Client: The target is the transcriptional repressor RbsR, from Enterobacteriaceae.

Target sequence: MTSDFEFGGGFSAMQQLLALPQRPQAVFVGNDAMAVGAYQALYQAGLQIPQDMALVGYDDIELARYMTPPLTTIHQPKDELGELAIDVLIHRMADPQQIQQRVQLTPELVVRGSA

Starting minibinder: SFMIGFKFKSEDSNLIKSLLARLAGKDGDPSDISSEELSIILRALKIMAKKKGAPAKVDPAAFKAAYEEAKRQ

Predicted structure:
């Protein structure tokens, strides 16, 4: 769920980075919603993505495909995770001796235009 | 939520993979980074965000230290 807090937080955080004496050349943003705010801060500063600053986000929300440039980010396959959890529940109910399996998240880098 | 910036010399089109591969001491094609290694890198970034506060600018040595810590988890 994306909230207004993350958009504004990304904008403010990027402004703080831009205020440093030597700005970063690449930034990892903890989620894509924050990256949306970061894009606006860079635009207002007259800086281009990725030429002046490369950005990588996290979550791979739908909007990431349509940002300008489209956002390089990290995808978690939520549908596969949900299907695995359902399968584990069914097996536990049908076979009480089955050892509970550890679920691992498998992030994937989705390369677009921002990095 | 956090934001971590890097200063480095980068000319690669896959910036995050190239950066992380170099900081982890690996060479080669960025497309070779596995999902398991990417998970370790993500944990390392979160470790740095906690220690430095966000937003933070870090150098490659700080990332390597966090990477090794993340591998032990």
């Amino acid at each position: 769920m994306t909230s207004d807090f993350e958009f504004g937080g990304g904008f403010s955080a990027m402004q703080q980075l831009l205020a440093l004496p030597q700005r970063p050349q690449a930034v990892f943003v903890g989620n894509d919603a924050m990256a949306v705010g970061a894009y606006q801060a860079l635009y207002q500063a007259g800086l281009q993505i990725p030429q002046d600053m490369a950005l990588v986000g996290y979550d791979d929300i739908e909007l990431a495909r349509y940002m300008t440039p489209p956002l390089t980010t990290i995808h978690q396959p939520k549908d596969e995770l949900g299907e695995l959890a359902i399968d584990v529940l069914i097996h536990r109910m049908a076979d009480p001796q089955q050892i509970q399996q550890r679920v691992q998240l498998t992030p994937e880098l989705v390369v677009r235009g921002s990095a | 939520s956090f934001m971590i910036g890097f200063k480095f010399k980068s000319e690669d089109s896959n910036l995050i993979k190239s950066l992380l591969a170099r900081l982890a001491g690996k060479d080669g094609d960025p497309s070779d980074i596995s999902s398991e290694e990417l998970s370790i890198i993500l944990r390392a970034l979160k470790i740095m965000a906690k220690k430095k506060g966000a937003p933070a600018k870090v150098d490659p040595a700080a990332f390597k230290a966090a990477y090794e810590e993340a591998k032990r988890q």

Consultant: All the structures and binding outcomes we discuss are computed, not measured.

Client: What does L38Q do to the binder?

Consultant: L38, in the second helix, rests against the target's I74, P107, E108 and L109. With glutamine there, predicted affinity falls. No reliable binding pose emerges, probably because a polar amide suits this largely hydrophobic patch poorly.

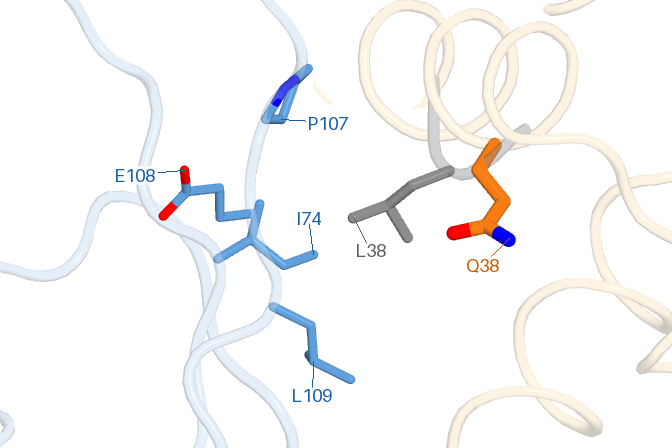
L38Q near target I74, P107, E108 and L109, with the old side chain gray, the new one orange and target residues blue. Throughout, dashed lines are the polar contacts of just the one model drawn; a bond that most other predictions lack is treated as absent in the text.

Client: How about F2P/L38F/S39I?

Consultant: Binder F2 touches target F28 and G30, sharing a backbone hydrogen bond with G30, while S39 joins L38 on target P107. This mutant ranks lower, and its placement is uncertain. Proline lacks a backbone NH and the other swaps add bulk, so any of them could be responsible.

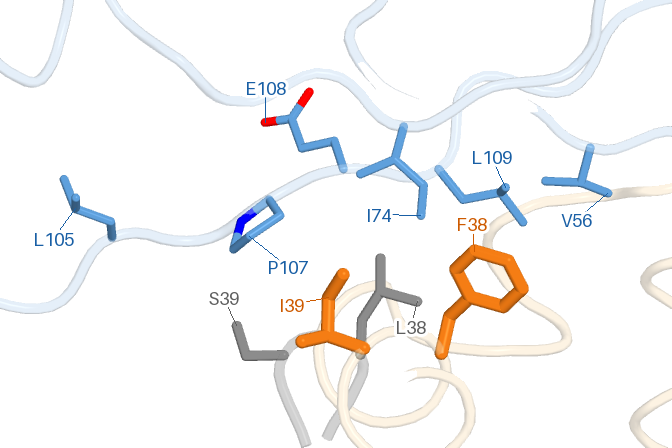
L38F and S39I with target V56, I74, L105, P107, E108 and L109.

Client: And M3I/I16R/L42I?

Consultant: M3, on the first strand, contacts target G10, A13, M14, L17, V27 and V29. I16, in the first helix, meets target V56 and L109, and L42, in the second, meets target F28, Y58, I74 and P107. Predicted affinity rises sharply, making this the parent sequence. I3 keeps target A13, L17, V27 and V29, R16 lies against target P50, and I42 loses only target F28. Isoleucine's preference for strands may help at position 3, but no swap can be credited separately.

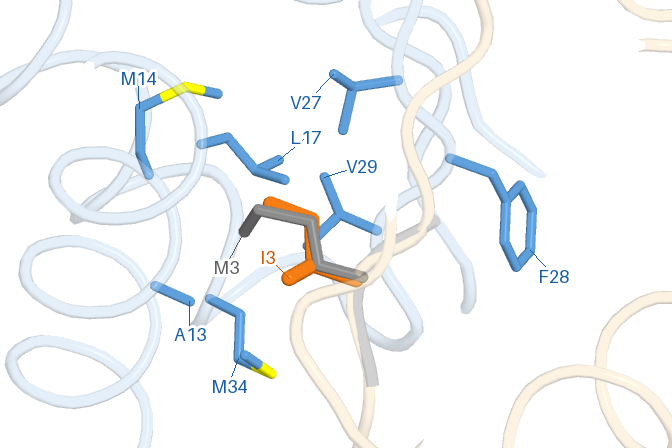
M3I among target A13, M14, L17, V27, F28, V29 and M34.

Client: What happens with S1A?

Consultant: The binder's first residue hydrogen-bonds to target N31. Predicted affinity is about the same after the swap, so the parent sequence stays. Alanine leans on target M34 instead, perhaps offsetting the lost bond.

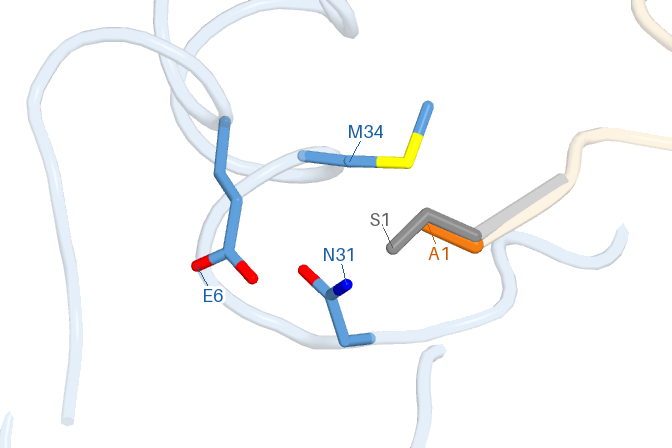
S1A beside target E6, N31 and M34.

Client: What about K9L/L19R/P55R?

Consultant: Loop residue K9 has no lasting contact. L19, in the first helix, touches target A26, and P55, on the second strand, touches target A13, Q16 and L17. The mutant ranks far lower, with no dependable pose. Putting charged arginines against mostly nonpolar surfaces is a plausible cause.

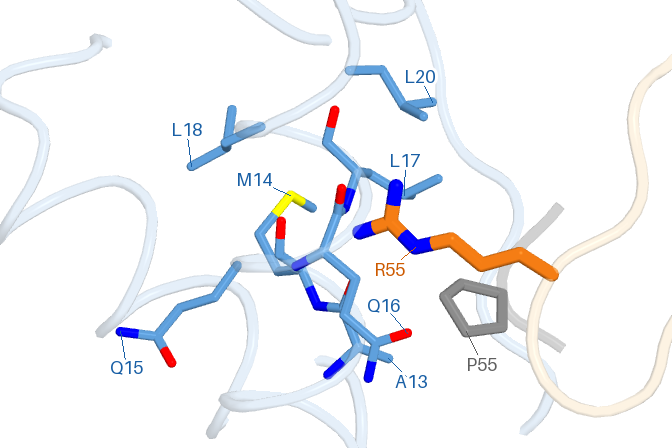
P55R overlaid on the earlier pose, near target A13, Q16, L17 and L20.

Client: How does F2P/F8A/K46V fare?

Consultant: F2 pairs with the backbone of target G30, F8's backbone bonds to target Q25, and K46, in the second helix, grazes target Y58. Predicted affinity falls steeply, and the binder cannot be placed with confidence. Both mutants containing F2P do poorly, suggesting that proline disrupts the backbone pairing, though neither isolates it.

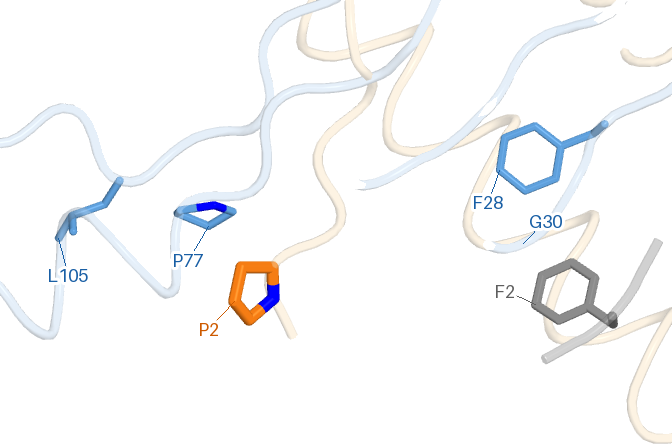
F2P overlaid on the earlier pose, with target F28, G30, P77 and L105.

Client: And I3E/F6Y/K9E?

Consultant: I3 sits among target A13, L17, V27 and V29. Along the same strand, F6 bonds to the backbone of target Q25 and A26, while K9 has no regular partner. This ranks far lower and yields no trustworthy pose. Burying glutamate's charge in a hydrophobic cluster is probably costly, but the other swaps may contribute.

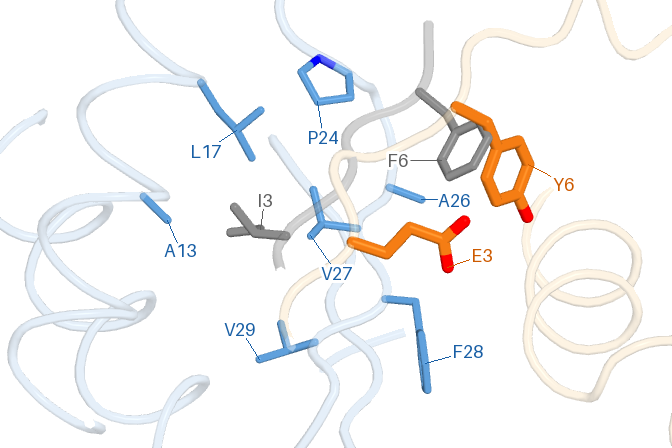
I3E and F6Y with target A13, L17, P24, A26, V27, F28 and V29.

Client: What comes of F6Y/D12Y/R16P?

Consultant: F6 makes those backbone bonds, loop residue D12 has no persistent contact, and R16 touches target P50. There is a large fall in predicted affinity, leaving the pose unresolved. Proline may distort the first helix, or the hydroxyl added at position 6 may be hard to accommodate.

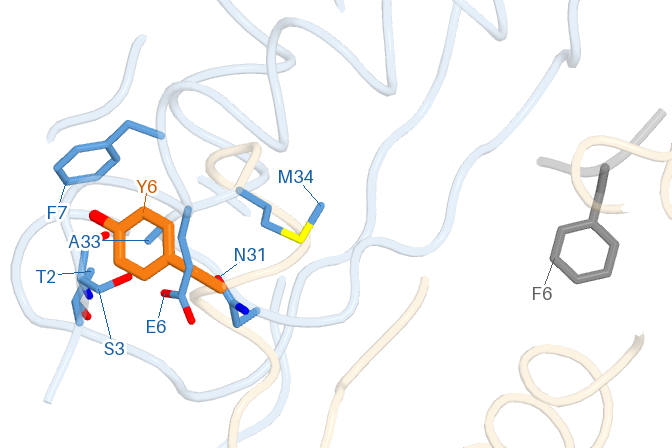
F6Y overlaid on the earlier pose, with target E6, F7, N31, A33 and M34.

Client: What does L15P do?

Consultant: L15, early in the first helix, only brushes target Q25. The mutant ranks higher and becomes the parent sequence. P15 has no stable contact, although binder S1 and I3 now reach target M34. Its own contacts don't explain the gain. Proline is often tolerated near the start of a helix and might subtly reposition the binder.

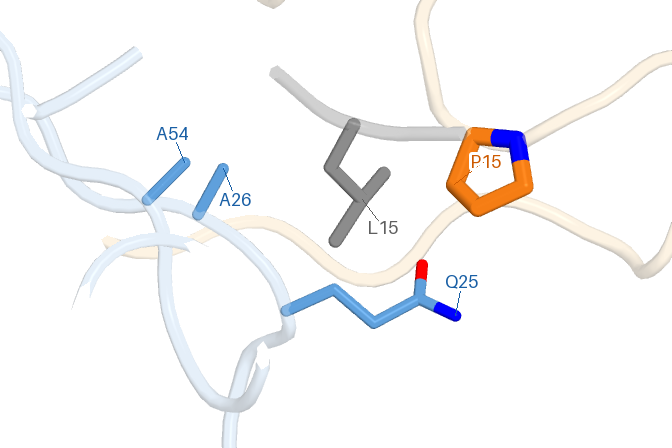
L15P near target Q25, A26 and A54.

Client: And F6R on its own?

Consultant: F6 pairs with target Q25 and A26 through its backbone. Predicted affinity falls a long way, with no convincing pose. Arginine could make the same backbone bonds, so the phenyl ring probably matters for packing or for holding the strand in place. That would also fit both F6Y mutants.

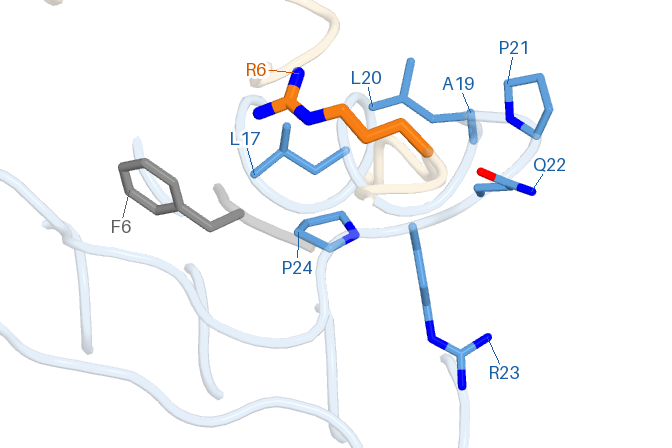
F6R overlaid on the earlier pose, near target L17, L20, Q22, R23 and P24.

Client: How about K7R/F8I/L19F?

Consultant: K7 lies against target Q22 and Q25, F8 bonds to target Q25, and L19 covers target A26 and V27. The combination ranks lower. R7 merely skims target Q22 through Q25, I8 keeps its backbone bond and leans on Q25, and F19 adds target V56. Looser packing at position 7 or crowding at 19 might outweigh the added contacts.

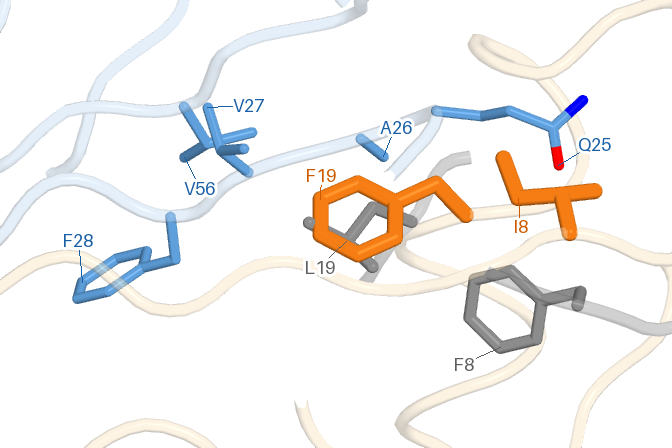
L19F and F8I with target Q25, A26, V27, F28 and V56.

Client: What of L19F/S35A/L38V?

Consultant: L19 covers the same spot. In the second helix, S35 touches target T106, and L38 touches target P107, E108 and L109. Here predicted affinity falls. F19 meets target A26, A54 and V56, A35 only grazes target T106 and P107, and V38 contacts target I74 and P107 but loses E108 and L109. Valine may be too short, though L19F, shared with the previous mutant, is also suspect.

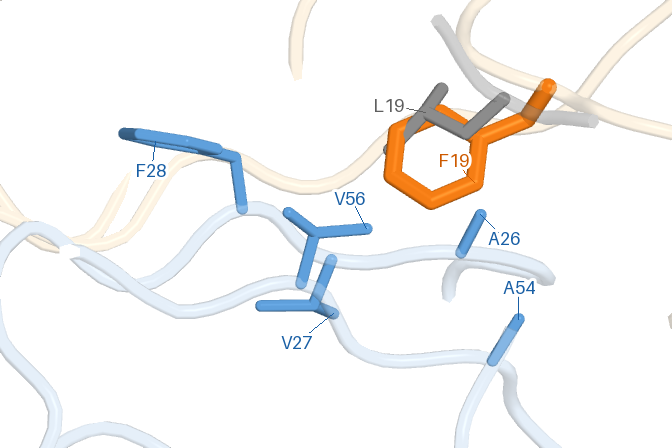
L19F among target A26, V27, F28, A54 and V56.

Client: And S1T/F2M/K7S?

Consultant: S1 engages target N31 and M34, F2 target F28 and G30, and K7 target Q22 and Q25. The ranking hardly moves, and the parent sequence is kept. T1 retains only M34, and S7 lightly touches target R23, P24 and Q25. M2 preserves both the packing and the backbone bond to G30, suggesting that position 2 needn't be aromatic.

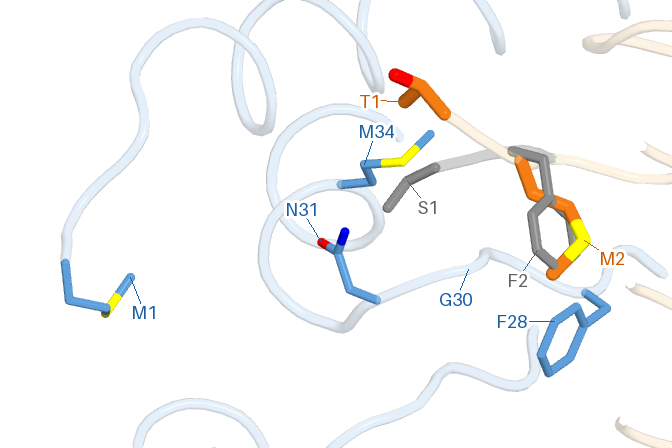
F2M and S1T with target M1, F28, G30, N31 and M34.

Client: What happens with S18N?

Consultant: S18, in the first helix, has no consistent contact with the target. Predicted affinity rises, and the swap joins the parent sequence. N18 just reaches target V56, T72, L109 and A115, while binder L20 loses target L109. The longer side chain may fill space at the interface's edge, but such faint contacts explain little.

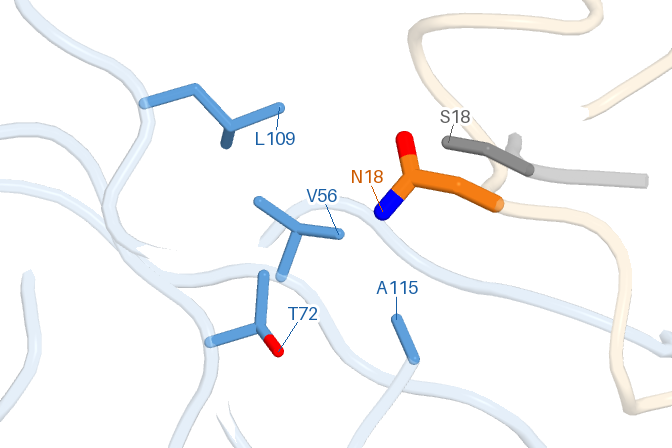
S18N near target V56, T72, L109 and A115.

Client: How does L20W/L45I/P55I fare?

Consultant: Binder L20 rests on target V56 and I74, L45 on target F28, and P55 on target A13, Q16 and L17. This mutant ranks higher, so its swaps are carried forward. W20 lies against target L109 and A115, while I45 and I55 keep their predecessors' partners. Binder F8 gains packing on target Q25 and A26, and P15 on Q25, but binder I3, K7 and L19 lose target M34, Q22 and V27, respectively. Tryptophan's broad ring or a more regular strand without proline could help, although their effects can't be separated.

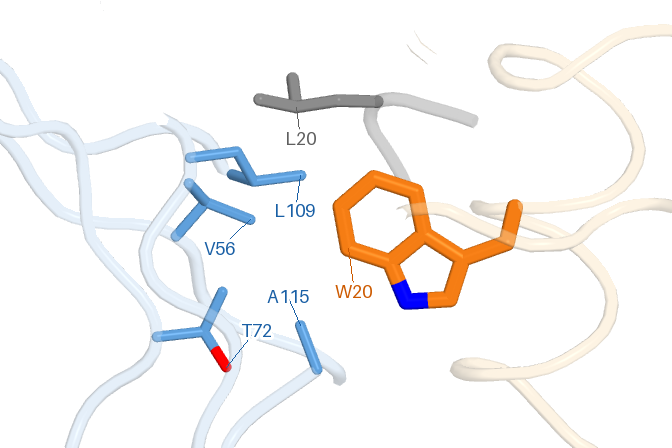
L20W with the old binder overlaid on the new pose, near target V56, T72, L109 and A115.

Client: What about I4Y?

Consultant: I4, on the first strand, shares a backbone hydrogen bond with target F28. Predicted affinity falls sharply. Y4 keeps that bond, but binder K57 loses its packing on target L20 and P24 and its hydrogen bond to the backbone of target Q22. The bulky ring may be displacing the binder's second strand.

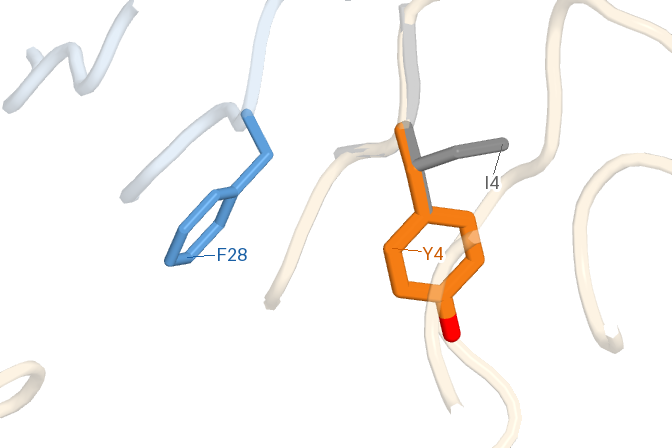
I4Y beside target F28.

Client: Which design is best overall?

Consultant: The one carrying M3I/L15P/I16R/S18N/L20W/L42I/L45I/P55I. It ranks far higher than the start, and its interface is predicted with confidence.

Final sequence: SFIIGFKFKSEDSNPRKNLWARLAGKDGDPSDISSEELSIIIRAIKIMAKKKGAIAKVDPAAFKAAYEEAKRQ

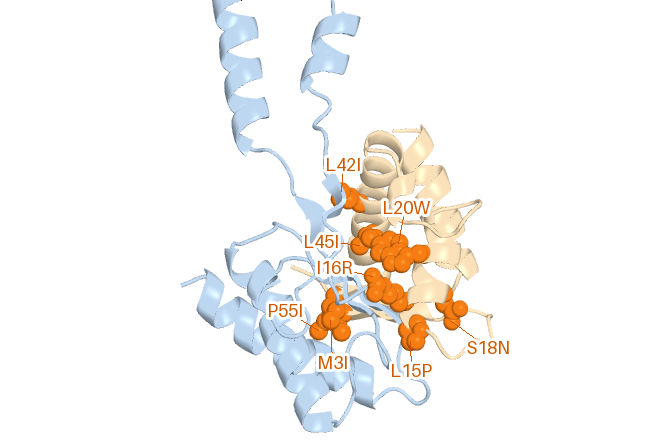
The whole final complex, with the target pale blue, the binder pale orange and side chains that differ from the start as orange spheres.

Client: So what does this target want from a binder?

Consultant: The predictions favor an extended segment whose backbone, at binder positions 2, 4, 6 and 8, hydrogen-bonds along the target from G30 to Q25. Its side chains matter too, with isoleucine preferred over tyrosine at 4 and phenylalanine over arginine at 6. Positions 1 and 7 tolerate some change, as does 2 with methionine.

Around that segment, they favor hydrophobic packing. Isoleucines at binder 3 and 55 cover target A13 and L17, binder L38 and I42 cover target I74 and P107, and binder L23 and I45 meet target F28. Binder L19 sits on target A26, and W20 on target L109 and A115. Binder R16, S35 and K57 add hydrogen bonds to the target's backbone. Proline at 15 and asparagine at 18 each raise predicted affinity, for less obvious reasons.

The clearest swaps to avoid are I4Y, F6R and L38Q, each of which lowers predicted affinity alone. On the weaker evidence of combined swaps, the predictions also disfavor charges at binder 3, 19 and 55, proline at 2 or 16, tyrosine at 6, phenylalanine at 19, and anything tried in place of leucine at 38.